Biochemist: The target is a Chloroflexota pyridoxamine 5'-phosphate oxidase family protein: MTAGETAVSAGDRRVREALRRAMIARIATVTPGGWPLIMPLYFVVLDGHVYMNNAATSPTVKNIVAHPRALVVLQLREGEVVRVRGAARYLRDDDTRRRVVRATLPKYVLRPRALWFMLRNLRRVSMRGRYVGERPDTGMIEVTPDSYSVGPV

The starting binder is a nanobody: DVQLVESGGGLVHPGGSLRLSCAASGRTSGIPVMGWFRQAPGKDREFVAAIDLLVGTTYYADSVQGRFTISRDNDKNSVYLQMNSLKPEDTAVYYCAAEKYVPGGGEPKNTKYWGRGTQVTVSS

The two are predicted to dock like this:
């Protein structure tokens, strides 16, 4: 526990606020030797689990496969963060993918301005032969929280 | 593009203490992690300790947990390793390391920078 960090429950208002409002998660995983890798990733929350898309070949995913724990840090306000610790696994099943995509659209894409831009450019990109199939090499990092804390950076 | 300079090594008796320092210079903005590795003669370089420079989370190898403490001073772009209860098996060259996020042409990539090392010798 870092100095100034206070253990809290999943129901804590600050935890719920960070999980709902934060746009970027900083996920920390460890190499087999113990060195931390910290990556900023977009995320969504479904049924209390934190999901982040990532390529199967990424160092973050390799770390999770070898050591299935992660720390997810979410900005609450300037100088203050929520720390979410939990078990991590990498999922590639279609059901989870569909659920994550469904949650991702309203958070990051389906806004009036972003939707208009995406519709204009999706047809253009598809007509250029964009690699729709290249996305199949990505999956979902799932963090299942088992503890939460709030504290300063 | 990042230079790391270690100091604080030396000779100490078993049970003694040393404090290592590492100062980063050059293009240091955006470095998320700094820490320490060590290499004993004839052995592979091994992880010792690291700290997340943004949020202060600390990480330790099992062999040093409870004896070593890593800390940071972001104003000086520096990290410190307080080594207590030193044992002969802690004898090694200690290297400061920093990892910086460097965008690649496809996937994000990290580049690790190394210092020149400082000798720590624990002997009777």

Numbering each chain sequentially, how does it sit?

Structural biologist: All structures and outcomes here are computed predictions, unverified by measurement. The binder lies against the target's strands, surrounding target W35 with V33, F37, F47, A50, A97, E99 and K112. In CDR2, D52 forms a salt bridge with target R26.

Biochemist: Round one changes binder P to Q at position 32, G to P at 35 and Y to I at 59. What happens?

Structural biologist: In CDR1, P32 grazes target R26 and I38, and G35 grazes target W35; CDR2's Y59 rests on target V30 and P36. Computed binding goes down sharply, leaving no reliable pose. Proline may distort the backbone, but the substitutions can't be separated.

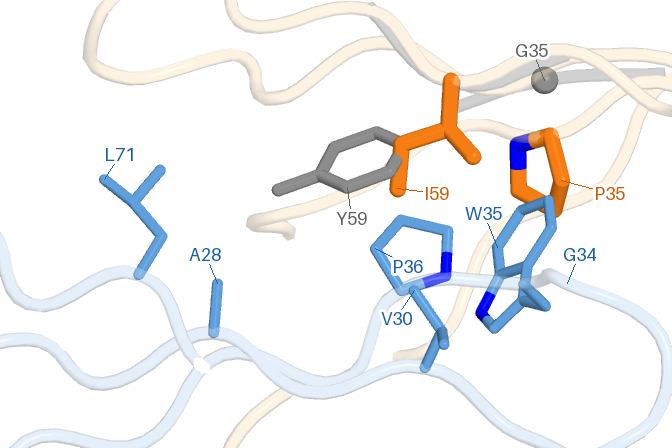
Y59I and G35P overlaid on the earlier pose near target V30, W35 and P36, with old side chains gray, new ones orange and target residues blue. In every panel, a dashed line is a polar contact in that particular model; a bond that most other predictions lack is treated as absent in the text.

Biochemist: What about A to I at 50, E to N at 99 and Y to E at 101?

Structural biologist: A50 touches target W35 and P36. In CDR3, E99 hydrogen-bonds to target W35, and Y101 meets target M39. The variant comes out far behind in the prediction, without a dependable placement. Isoleucine may crowd the tryptophan.

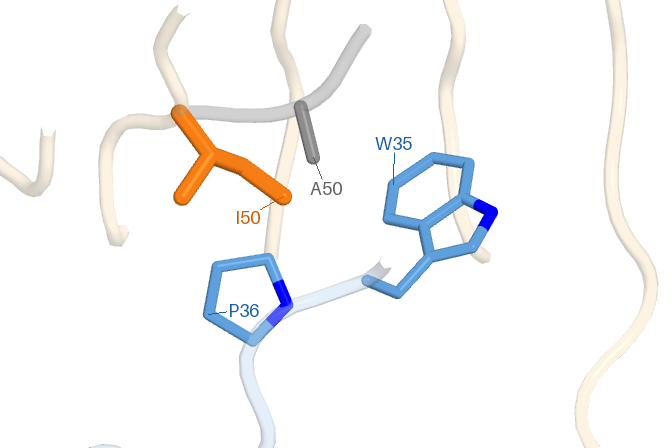
A50I beside target W35 and P36.

Biochemist: And V to Q at 33, D to E at 52 and L to I at 54?

Structural biologist: V33 contacts target W35, P36 and I38, while D52 and L54 meet target R26. Predicted binding is greatly reduced, and the pose is uncertain. Polar glutamine may suit that hydrophobic patch poorly.

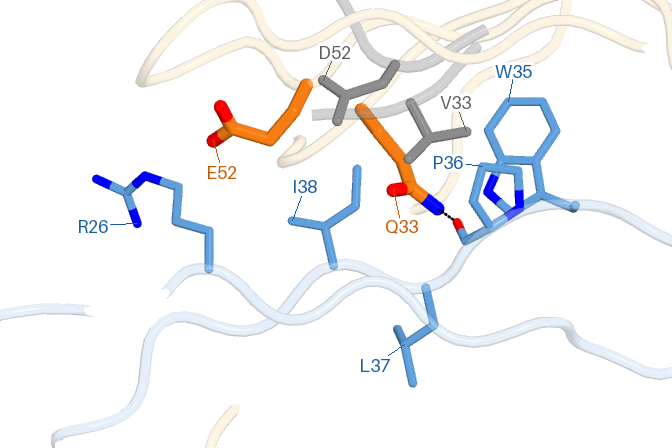
V33Q and D52E near target R26, W35 and I38.

Biochemist: A to P at 50, with P to Y at 108?

Structural biologist: A50 adjoins target W35, and CDR3's P108 leans on target M39. This is far inferior by the score, with no trustworthy pose. Proline could disrupt the binder's strand, or tyrosine could be too bulky.

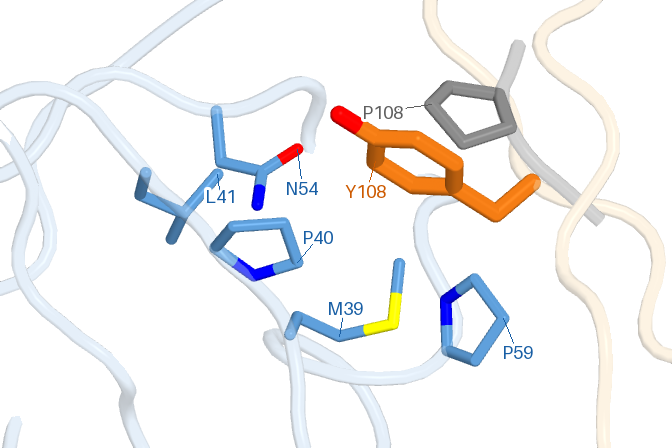
P108Y near target M39, P40 and N54.

Biochemist: How about P to I at 32 and E to V at 99?

Structural biologist: P32 skims target R26 and I38; E99 hydrogen-bonds to target W35. Computed binding falls steeply, and no clear placement emerges. Valine's side chain cannot make that bond, which may contribute.

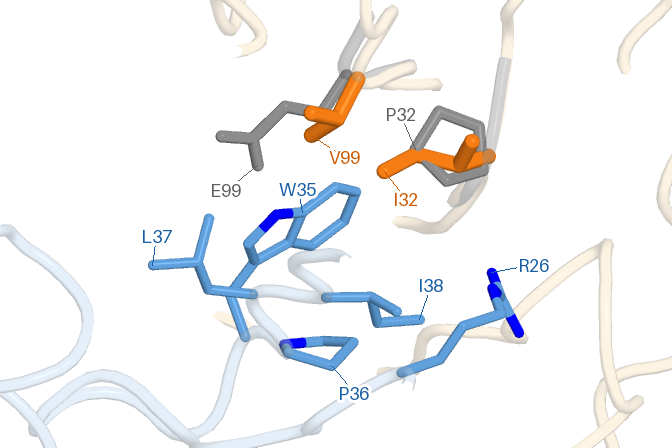
E99V and P32I overlaid on the earlier pose near target R26, W35 and I38.

Biochemist: Round six has D to N at 52 and E to S at 99.

Structural biologist: Those acids engage target R26 and W35, respectively. Predicted binding is reduced. S99 keeps the hydrogen bond but loses its packing, while N52 touches target I38 without the salt bridge. Either loss could outweigh Y101's new contact with target I38.

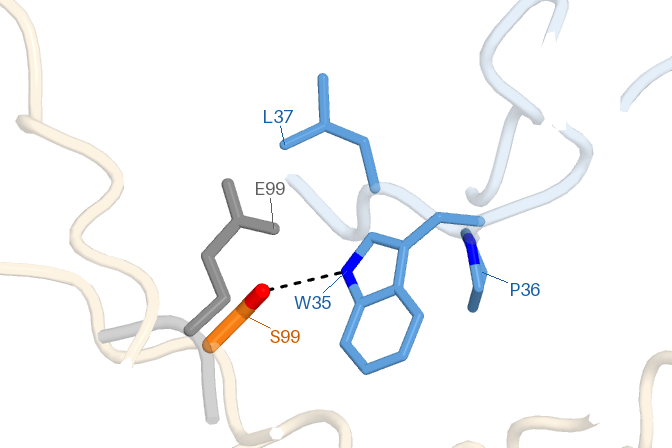
E99S beside target W35, P36 and L37.

Biochemist: And A to I at 50, E to Y at 107 and P to M at 108?

Structural biologist: A50 meets target W35, E107 brushes target T57 and S58, and P108 touches target M39. The prediction puts this far behind, with no settled pose. Every variant replacing A50 so far fares badly, hinting at limited room.

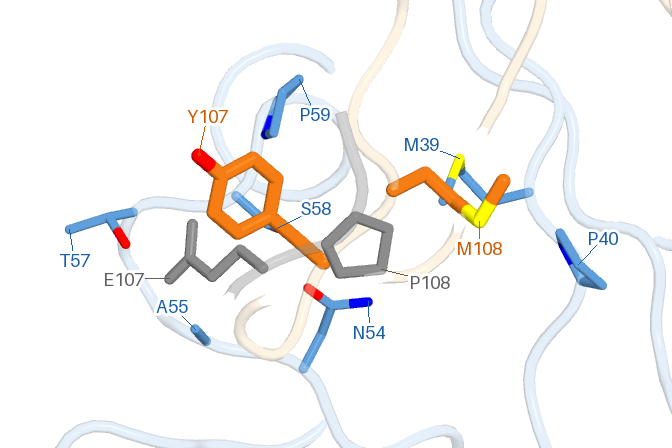
E107Y and P108M overlaid on the earlier pose near target M39, T57 and S58.

Biochemist: What of L to F at 54 and V to A at 55?

Structural biologist: L54 lies against target R26; V55 touches target V73, and its backbone hydrogen-bonds to target R83. Predicted binding is improved, and both substitutions enter the baseline. The contacts stay the same, so they don't explain the gain. Perhaps a flat ring fits better against arginine.

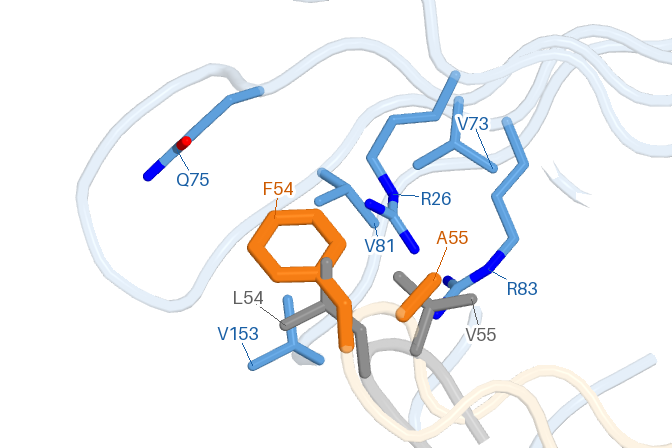
V55A and L54F near target R26, V73 and R83.

Biochemist: Then F to L at 54, A to V at 55 and T to I at 57?

Structural biologist: F54 and A55 cover target R26 and V73, and binder T57 contacts target L71. Computed binding drops a long way, with no credible pose. This is the starting design plus I57, which implicates isoleucine, perhaps too greasy beside target R83.

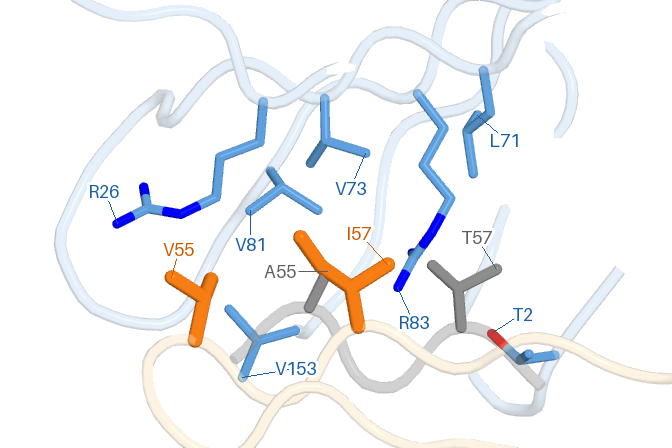
T57I and A55V near target L71, V73 and R83.

Biochemist: And V to I at 33, F to M at 54 and T to I at 57?

Structural biologist: The old residues touch target W35, R26 and L71, respectively. By the score this is much inferior, and its placement is unresolved. I57 is again suspect, though the others may contribute.

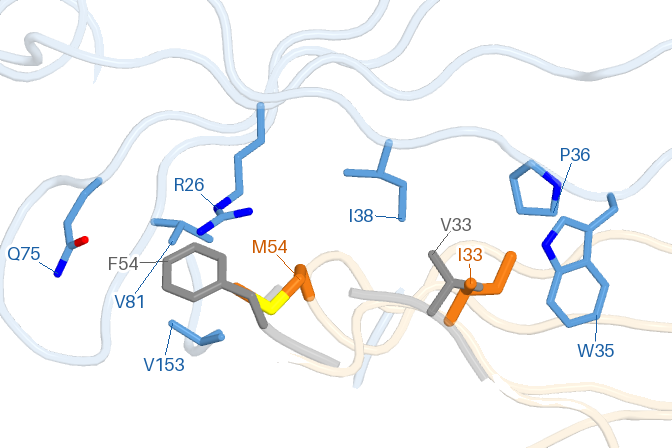
V33I and F54M near target R26, W35 and I38.

Biochemist: What about D to R at 52, T to S at 57 and Y to R at 59?

Structural biologist: D52 pairs with target R26, T57 meets target L71, and Y59 covers target V30 and P36. Predicted binding is severely reduced, without a reliable pose. Arginine at 52 probably repels target R26.

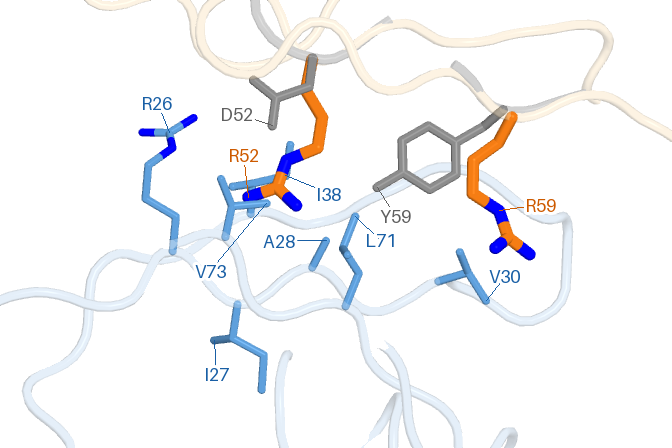
Y59R and D52R overlaid on the earlier pose near target R26, V30 and I38.

Biochemist: Round twelve brings E to S at 99, Y to L at 101 and K to R at 112.

Structural biologist: E99 and K112 flank target W35. In this baseline, Y101 spans target L37, I38 and M39, hydrogen-bonding to the I38 backbone. Computed binding goes down. S99 and R112 preserve their positions' contacts and F54 gains target V81 and V153, but L101 reaches only target M39, a possible cost.

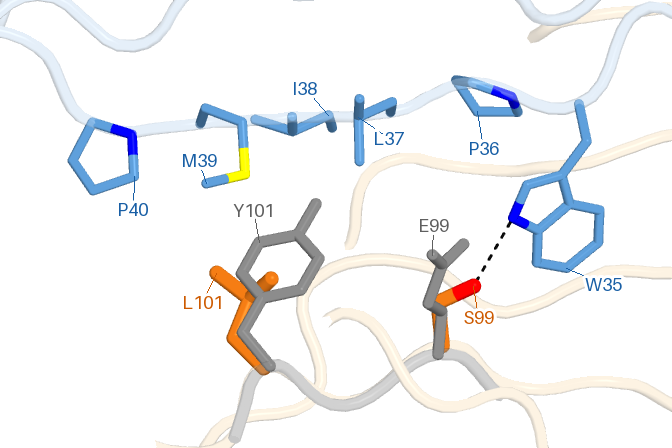
Y101L and E99S near target W35, I38 and M39.

Biochemist: Y to K at 59, with K to R at 112?

Structural biologist: Y59 sits on target V30 and P36, K112 on target W35. The pair comes out far behind in the prediction, with its pose in doubt. Since R112 allows a pose in round twelve, losing the aromatic ring seems the likelier cause.

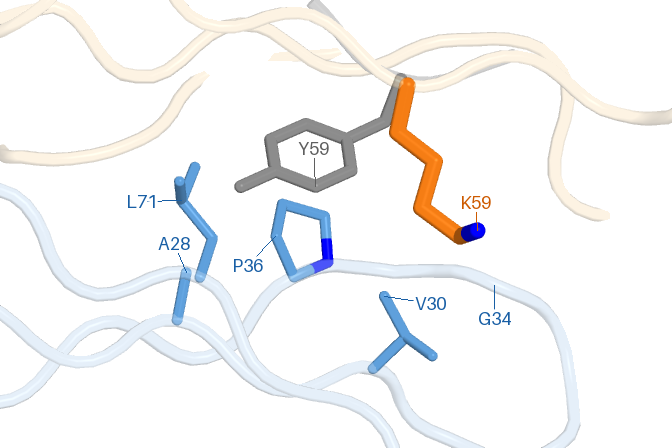
Y59K overlaid on the earlier pose near target V30 and P36.

Biochemist: And G to R at 35, with Y to I at 101?

Structural biologist: G35 just reaches target W35, and Y101 lies along target L37 to M39. Predicted binding is heavily reduced, with no convincing placement. Arginine may not fit beside the tryptophan.

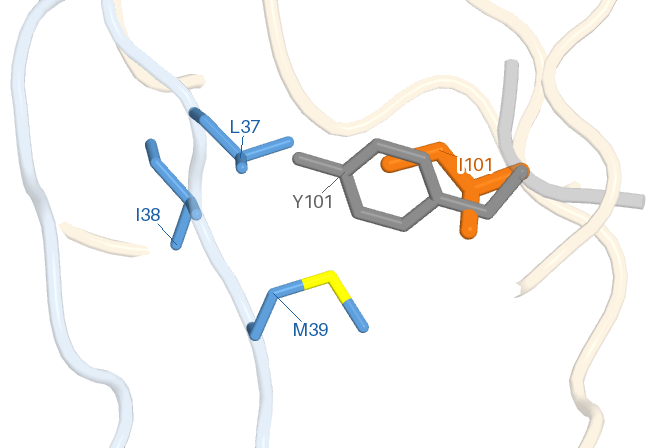
Y101I overlaid on the earlier pose near target L37, I38 and M39.

Biochemist: How about P to N at 32, T to D at 57 and Y to T at 101?

Structural biologist: P32 grazes target I38, T57 touches target L71, and Y101 bonds to the target's I38 backbone. Computed binding goes up, and all three join the baseline. D57 forms salt bridges with target R83 and R85 and contacts target T2 and L71, though the like-charged target E5 is close. T101 retains only target M39, but N32 now hydrogen-bonds to the target's I38 backbone and binder N110 picks up target L37. Those contacts plausibly compensate for the tyrosine, though no substitution earns the credit alone.

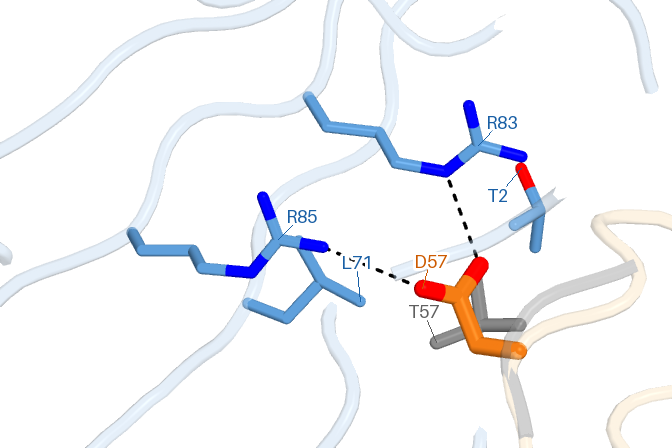
T57D among target T2, L71, R83 and R85.

Biochemist: Which design is best overall?

Structural biologist: The one carrying N32, F54, A55, D57 and T101, far superior to the start by the score: DVQLVESGGGLVHPGGSLRLSCAASGRTSGINVMGWFRQAPGKDREFVAAIDLFAGDTYYADSVQGRFTISRDNDKNSVYLQMNSLKPEDTAVYYCAAEKTVPGGGEPKNTKYWGRGTQVTVSS

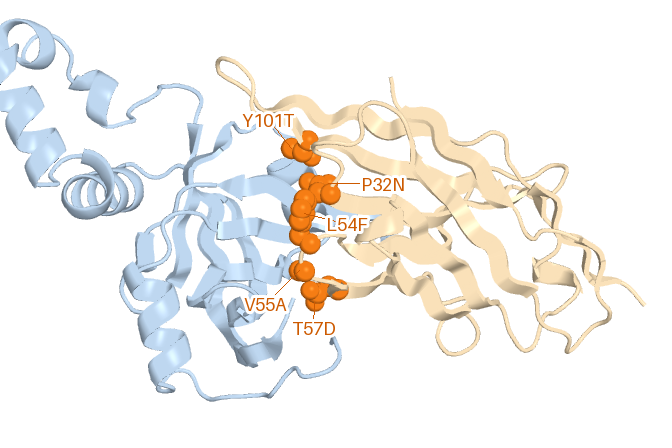
The final complex, with the target pale blue, the binder pale orange and side chains differing from the start as orange spheres.

Biochemist: So what does this target want?

Structural biologist: The predictions favor a snug pocket around target W35, built from binder V33, aromatic F37 and F47, small G35 and A50, and hydrogen-bonding E99. They favor aspartates at binder 52 and 57 facing the target's arginines, F54 paired with A55, and Y59 over target V30 and P36. A polar side chain at binder 32 or 101 can reach the target's I38 backbone. With the caveat that substitutions come in groups, they argue against bulk or proline at binder 35 and 50, positive charge at 52 and 59, and isoleucine at 57.